The target is the cyclic-phosphate processing Receiver domain-containing protein from Paenibacillaceae.

Target sequence: MYLFMDDYRPCPPGFKLARDADECLLLLHENPISILSLDYDLGPGQPTGKDVAAAIAGKRLYPREIYLHSSSPEGRRAMYELLYANKPEGVTVHNGPIPEERMREIRKGSER

Starting nanobody, numbered sequentially along its chain: QVQLVESGGGLVQAGGSLRLSCAASGRTSLINAMAWFRQAPGKEREFVAAVEWDGSTEYADSVKGRFTISRDNAKNTVFLQMNSLKPEDTAVYYCAAALFPRSLSELRNYSYWGQGTQVTVSS

Computed backbone of the complex, before any changes:
């Protein structure tokens, strides 16, 4: 499963959407996730992408690949540093959004 | 997802004791904190006590020394032992749960709630 956590943006084709931190964490626990893309800011008063990152590390819920699509440089860095410092062997944490080429591959695979 | 069910409320005389229970079901391994809040008629819901996944506890000043929050070994049930009860403790007691570490005393940080159990302390 490919998981996209965002409170506002449209879900990319081939991804499951999580609209908030609770939903994201529940999906990570219930499903084998191979790609996760996180936003930082999920709205006023809500847990952030950093809170999800801390839960991933603390509960050992790492997907194989993690991307960070936040437009906040501080938020993205905070998530990256936490996830990278605690990552298990075989996990890749990217300090940026999913590249367009990768997105096209994922969309093509989901249309089959 | 996470469901909470309270029990153990009732009528008790001042100075008496009650033990409340809150049973969690569903994705209980994701729970970071469980708490008790209470609401008396005409008042806002207020914090009583909380326990985090690591066993750390927090109490409202008004209940410190009288109430004890505890958790079973499976971490699916939290208890509130209420001793030296006063008429001012009369309220509906709500169990709450949060998946993320936030301030334990803030009502808005809890996403999952039980239906509540009535505690009535007579003079």
């Amino acid at each position: 499963m490919y998981l996209f956590m965002d409170d506002y943006r449209p879900c990319p084709p081939g991804f499951k959407l999580a609209r908030d931190a609770d939903e994201c964490l529940l999906l990570l626990h219930e499903n084998p996730i191979s790609i996760l893309s996180l936003d930082y800011d999920l709205g006023p008063g809500q847990p952030t992408g950093k809170d999800v990152a801390a839960a991933i590390a603390g509960k050992r819920l790492y997907p194989r690949e993690i991307y960070l699509h936040s437009s906040s440089p501080e938020g993205r860095r905070a998530m990256y540093e936490l996830l990278y410092a605690n990552k298990p062997e075989g996990v890749t944490v990217h300090n940026g959004p999913i590249p367009e080429e990768r997105m096209r591959e994922i969309r093509k695979g989901s249309e089959r | 997802q996470v469901q909470l069910v309270e029990s153990g409320g009732g009528l008790v005389q001042a100075g008496g004791s009650l033990r409340l229970s809150c049973a969690a079901s569903g994705r209980t391994s994701l729970i970071n904190a469980m708490a008790w809040f209470r609401q008396a008629p005409g008042k806002e819901r207020e914090f009583v006590a909380a326990v985090e996944w690591d066993g750390s506890t927090e109490y409202a000043d008004s209940v410190k020394g009288r109430f004890t929050i505890s958790r079973d070994n499976a971490k699916n049930t939290v208890f509130l032992q209420m001793n030296s009860l006063k008429p001012e403790d009369t309220a509906v007691y709500y169990c709450a749960a949060a998946l993320f570490p936030r301030s334990l005393s803030e009502l808005r940080n809890y996403s999952y709630w039980g239906q509540g159990t009535q505690v009535t302390v007579s003079s």

All structures and outcomes here are computed, so every verdict on affinity is a prediction rather than a measurement.

What happens with aspartate in place of the binder's Trp53, in CDR2, and leucine in place of Phe100, in CDR3? The starting nanobody has no reliable placement, so neither old residue has known contacts. The pair is expected to enhance affinity and becomes the running best. Asp53 forms a salt bridge with the target's Lys59, while Leu100 nestles against the target's Ala21, Leu25, Pro47 and Asp51. Opposite charges and a leucine in a mostly nonpolar patch both make sense, though their contributions cannot be separated.

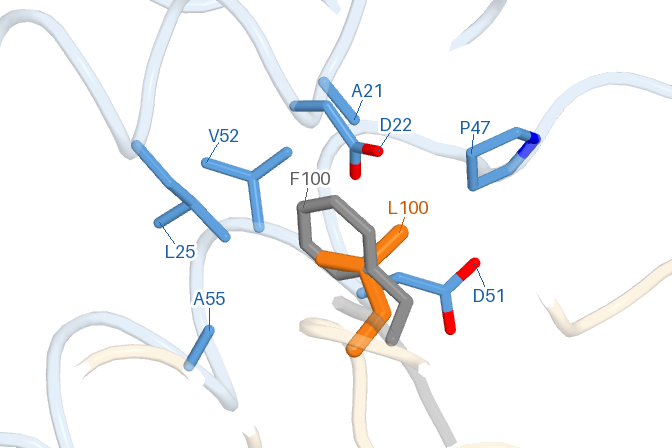
Leucine in place of Phe100, with the old side chain gray, the new one orange and target residues, including Ala21, Leu25, Pro47 and Asp51, blue. Throughout, dashed lines are the polar contacts of just the one model drawn; only those that persist from model to model count as bonds in the text.

How does the binder fare with glutamine in place of both Arg102 and Tyr112, in CDR3? Arg102 lies against the target's Pro47 and forms a salt bridge with its Asp51, while Tyr112 grazes its Asp22 and Leu26. This variant is expected to reduce affinity sharply. It cannot be placed with confidence, perhaps because neutral glutamine cannot supply the arginine's charge.

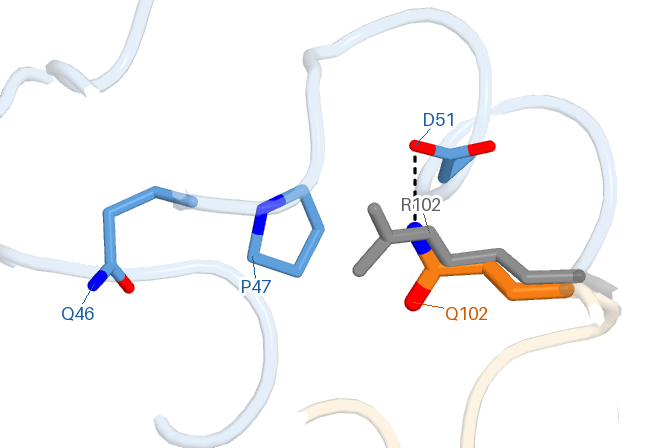
Glutamine in place of Arg102, by the target's Gln46, Pro47 and Asp51.

What about isoleucine in place of Leu30? This CDR1 leucine rests on the target's Leu26 and His29. A large reduction in affinity is expected, and the binding position becomes uncertain. Isoleucine branches closer to the backbone, but the contacts do not explain so large an effect.

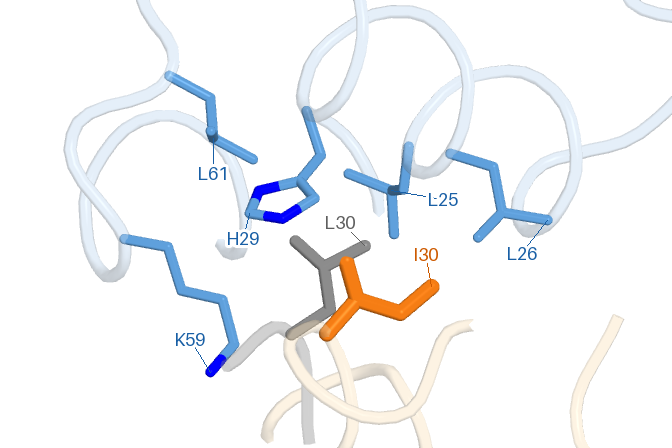
Isoleucine in place of Leu30, by the target's Leu25, Leu26 and His29.

What does proline in place of Arg102 do? The arginine still meets the target's Pro47 and Asp51. On its own, this swap is expected to reduce affinity greatly, and no dependable pose emerges. Proline both removes the positive charge and restricts the backbone, and either could matter.

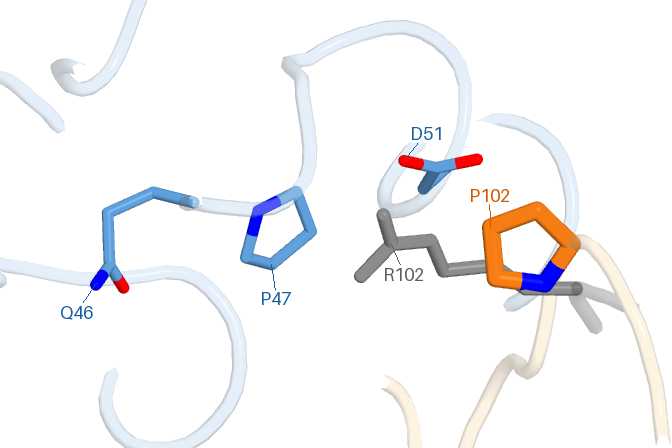
Proline in place of Arg102, overlaid on the earlier pose near the target's Pro47 and Asp51.

And proline in place of Ser103, next door? The serine makes no lasting contact with the target. An enhancement in affinity is expected, so Pro103 joins the running best. The proline makes no lasting contact either. It may help hold CDR3 in a useful shape, although the contacts cannot confirm that.

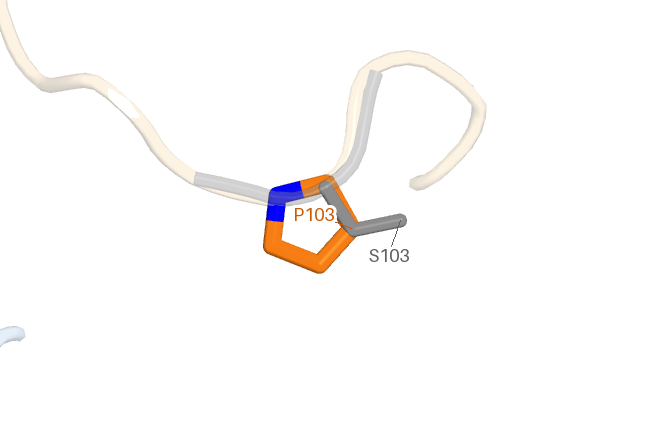
Proline in place of Ser103, with no target residue near enough to draw.

What follows from serine in place of Leu99 and arginine in place of Ser111? Both CDR3 residues meet the target's Asp22, the leucine by packing and the serine by a hydrogen bond. Together the swaps are expected to reduce affinity steeply. No convincing pose remains. Arginine complements aspartate in charge, but it may be too long here, or the leucine's packing may be missed.

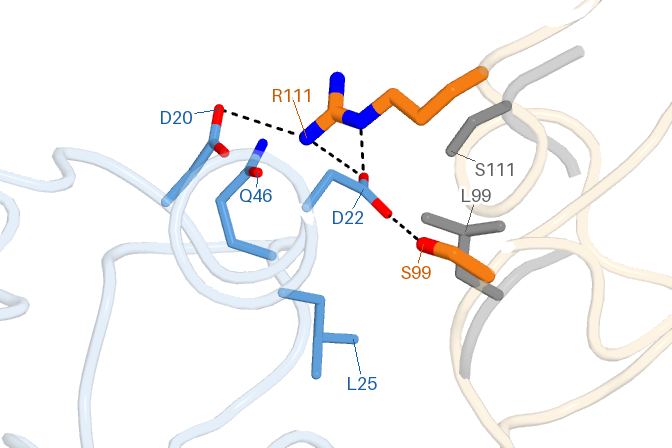
Serine in place of Leu99 and arginine in place of Ser111, near the target's Asp20, Asp22 and Leu25.

How does CDR1 respond to asparagine in place of Ser29 and leucine in place of Ile31? Both old residues make backbone hydrogen bonds to the target's Lys59, and Ser29 also bonds to the target's His29. The variant is expected to reduce affinity substantially and has no trustworthy placement. Backbone bonds depend on loop shape, which even modest side-chain swaps might disturb.

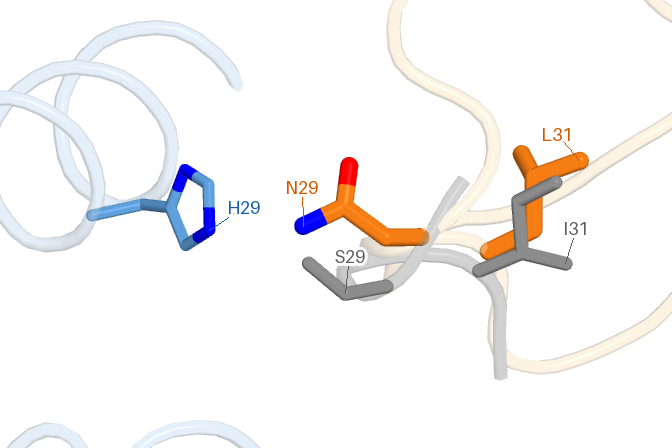
Asparagine in place of Ser29 and leucine in place of Ile31, near the target's His29.

What comes of methionine in place of Leu100 and glutamate in place of Arg102? Leu100 now touches the target's Ala21, Leu25, Pro47, Asp51 and Val52, and Arg102 pairs with that same Asp51. A severe reduction in affinity is expected, with the pose left unresolved. Glutamate would set like charges together, a plausible cause, though the more flexible methionine may contribute.

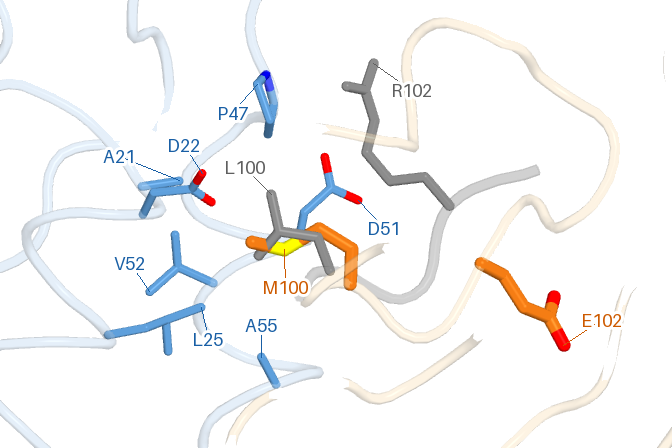
Methionine in place of Leu100 and glutamate in place of Arg102, by the target's Leu25, Pro47 and Asp51.

What if there is lysine in place of Ser29 and tyrosine in place of Asp53? Ser29 hydrogen-bonds to the target's His29 and Lys59, and Asp53 makes the salt bridge to that lysine. These swaps are expected to reduce affinity by a wide margin. The binder's new lysine merely leans on His29, and its tyrosine on Lys59. Packing seems a poor substitute for the lost polar bonds.

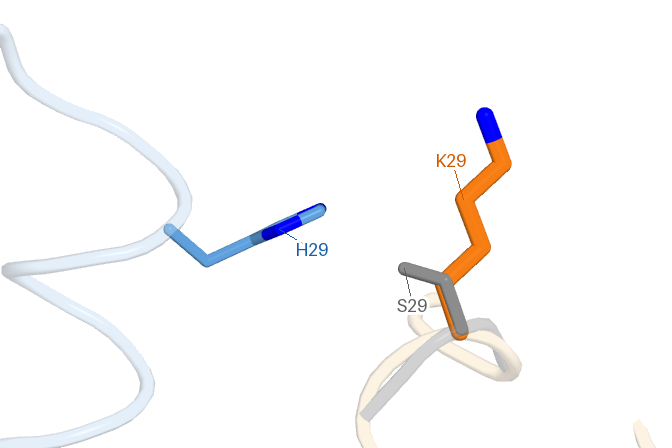
Lysine in place of Ser29, beside the target's His29.

How do tryptophan in place of Ser111 and phenylalanine in place of Tyr112 work out? Ser111 hydrogen-bonds to the target's Asp22, and Tyr112 only brushes its Asp22 and Leu26. The combination is expected to reduce affinity heavily, and its placement is unclear. Two hydroxyl groups disappear beside an acidic residue, and the tryptophan may also crowd it.

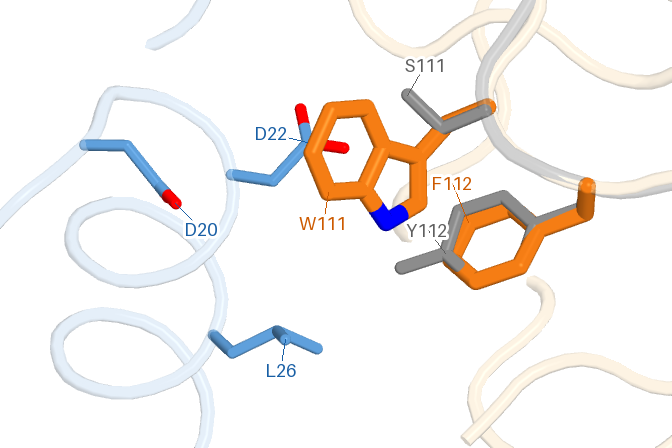
Tryptophan in place of Ser111 and phenylalanine in place of Tyr112, overlaid on the earlier pose near the target's Asp22 and Leu26.

What is the effect of leucine in place of Ser29 and phenylalanine in place of Leu30? The serine bonds to the target's His29 and Lys59, while Leu30 sits against its Leu26 and His29. The expectation is greatly reduced affinity. No firm pose is found. Losing the serine's hydroxyl or enlarging its neighbor could each unsettle CDR1.

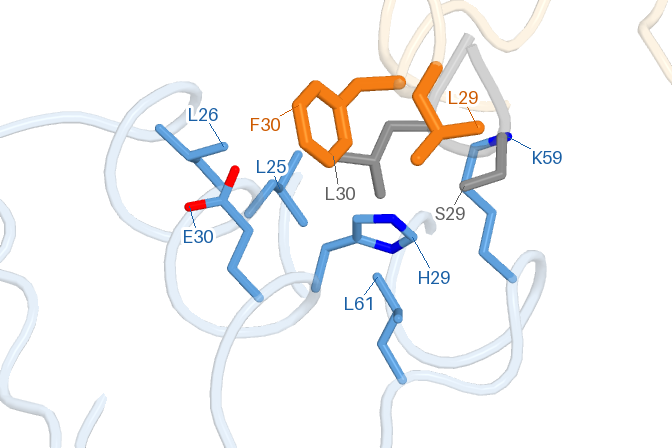
Leucine in place of Ser29 and phenylalanine in place of Leu30, near the target's Leu26, His29 and Lys59.

What about tyrosine in place of Leu100 and serine in place of Tyr112? Leu100 occupies the patch around the target's Ala21, Leu25 and Val52, while Tyr112 lightly touches its Asp22 and Leu26. This pair is expected to reduce affinity drastically. Tyr100 keeps much of the packing and adds hydrogen bonds to Ala21 and Asp22, but no longer reaches Val52, and Ser112 has no steady contact. The binder's Leu30 gains the target's Leu25, yet Leu99 and Ser111 lose Asp22, and Pro101 loses the target's Ala55. The larger ring may displace CDR3, costing more than its new bonds return.

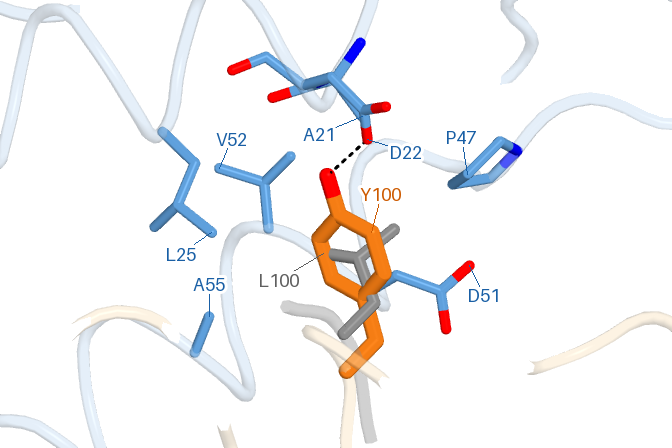
Tyrosine in place of Leu100, among the target's Ala21, Asp22, Leu25 and Val52.

How does phenylalanine in place of Leu99 compare? The leucine lies against the target's Asp22. This single swap is expected to reduce affinity considerably. The ring still meets Asp22 and also reaches the target's Leu25 and Leu26, so the contacts alone do not explain the result. Its bulk may strain the fit.

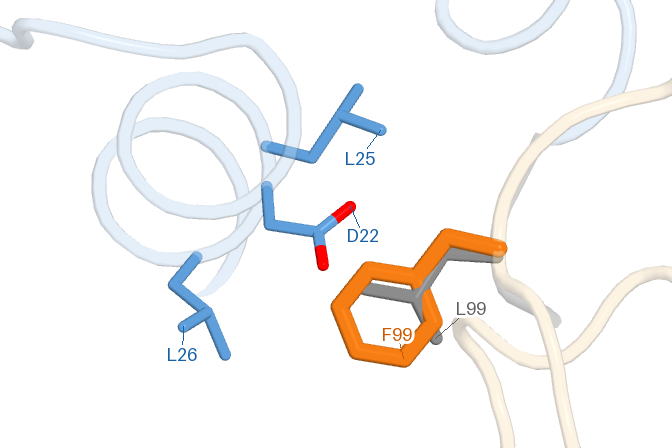
Phenylalanine in place of Leu99, by the target's Asp22, Leu25 and Leu26.

What happens with phenylalanine in place of both Leu30 and Leu100? The first touches the target's Leu26 and His29, and the second the patch around its Ala21 and Val52. A major reduction in affinity is expected, and the binder has no settled position. One or both sites may lack room for a rigid ring.

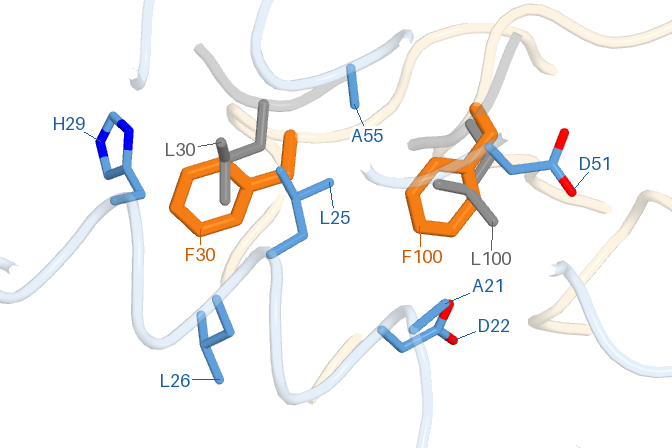
Phenylalanine in place of Leu30 and Leu100, near the target's Ala21, Leu25, Leu26 and His29.

And phenylalanine in place of Leu100 with methionine in place of Ser111? Leu100 sits in that same patch, and Ser111 bonds to the target's Asp22. The variant is expected to reduce affinity strongly and yields no credible pose. Methionine cannot reproduce the serine's hydrogen bond, and the ring may fit poorly, but neither swap is tested alone.

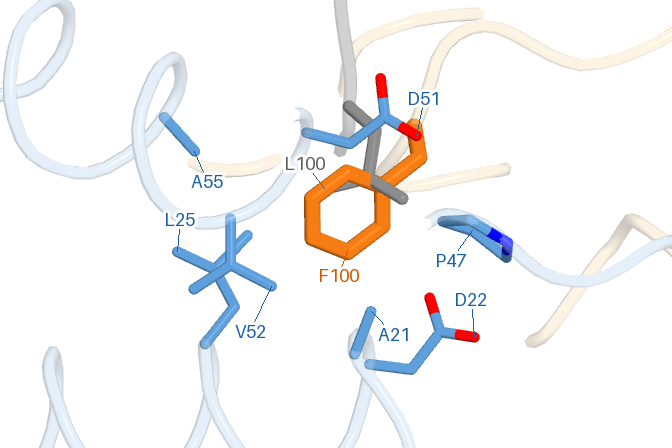
Phenylalanine in place of Leu100, by the target's Ala21, Leu25, Pro47 and Val52.

What does isoleucine in place of Leu30 do now that Pro103 is present? The leucine still contacts the target's Leu26 and His29. Once again the swap is expected to reduce affinity sharply. This time the isoleucine is seen touching the same two residues, which leaves the drop unexplained.

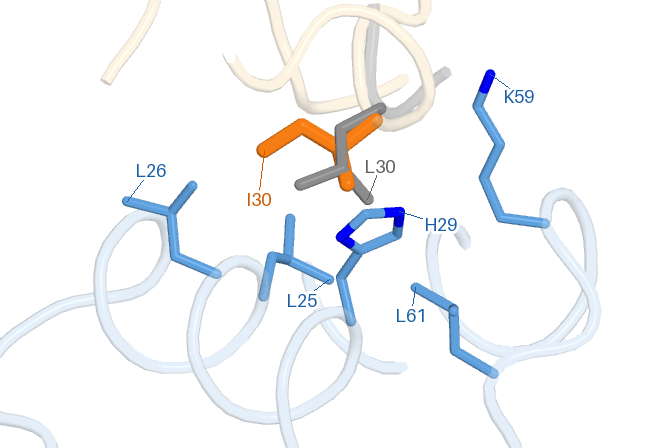
Isoleucine in place of Leu30, near the target's Leu26, His29 and Leu61.

What results from proline in place of Arg27, in CDR1? The arginine lies along the target's Leu26 and Glu30 and forms a salt bridge with the latter. The swap is expected to enhance affinity, and Pro27 enters the running best. It rests on the target's His29, while the binder's Leu30 gains the target's Leu61 and Pro101 loses the target's Ala55. A stiffer, better seated CDR1 may outweigh the lost salt bridge.

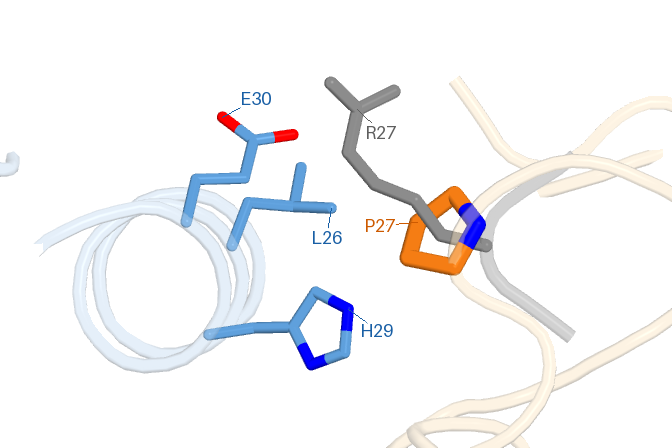
Proline in place of Arg27, by the target's Leu26, His29 and Glu30.

What about isoleucine in place of Leu30 together with aspartate in place of the binder's Glu52, in CDR2? Leu30 now touches the target's Leu26, His29 and Leu61, whereas Glu52 has no steady contact. The pair is expected to enhance affinity, and both swaps are kept. Ile30 holds those contacts and adds the target's Leu25, while Asp52 still makes none. Pro27 meets the target's Leu26, Pro101 regains its Ala55, and Tyr112 hydrogen-bonds to its Asp22. Since isoleucine alone fared badly twice, its fit may depend on Pro27, Asp52 or both.

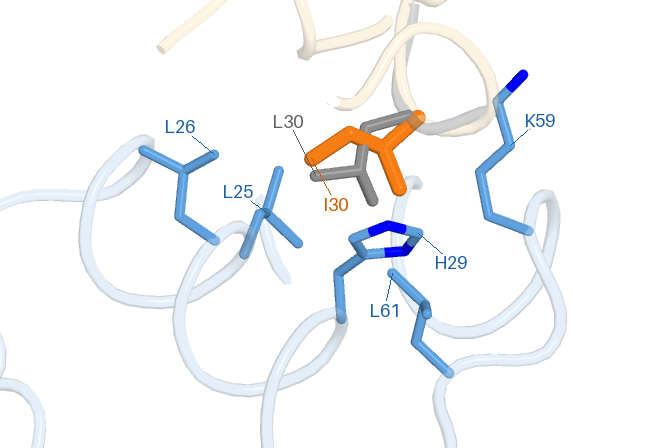
Isoleucine in place of Leu30, among the target's Leu25, Leu26, His29 and Leu61.

This variant is the best overall, carrying Pro27, Ile30, Asp52, Asp53, Leu100 and Pro103. Its interface is confidently modelled, and it is expected to enhance affinity greatly over the starting nanobody.

Final sequence: QVQLVESGGGLVQAGGSLRLSCAASGPTSIINAMAWFRQAPGKEREFVAAVDDDGSTEYADSVKGRFTISRDNAKNTVFLQMNSLKPEDTAVYYCAAALLPRPLSELRNYSYWGQGTQVTVSS

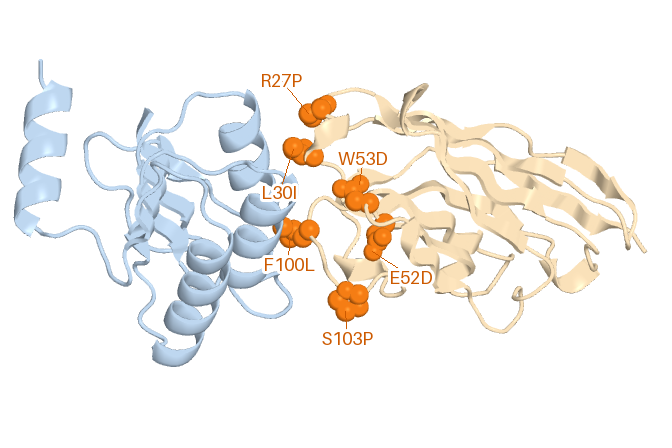
The whole final complex, with the target pale blue, the binder pale orange and side chains that differ from the start as orange spheres.

Against this largely helical face of the target, the predictions favor aliphatic packing flanked by matched polar groups. In the binder, Leu100 fills the patch around the target's Ala21, Leu25, Pro47 and Val52, Leu99 covers its Asp22 and Leu25, and Pro101 meets its Ala54 and Ala55. Ile30 suits the target's Leu25, Leu26, His29 and Leu61, though it is favored only alongside Pro27 and Asp52.

Around that core, the predictions favor Arg102 opposite the target's Asp51, Asp53 opposite its Lys59, and the hydroxyls of Ser111 and Tyr112 beside its Asp22. Ser29 and Ile31 supply backbone bonds to Lys59, and prolines at binder positions 27 and 103 help, perhaps by steadying the loops. The predictions argue against aromatic rings at binder positions 30, 99 and 100, larger residues at 29 and 111, and giving up the charge at 53 or 102, although most of these swaps were tried only in pairs.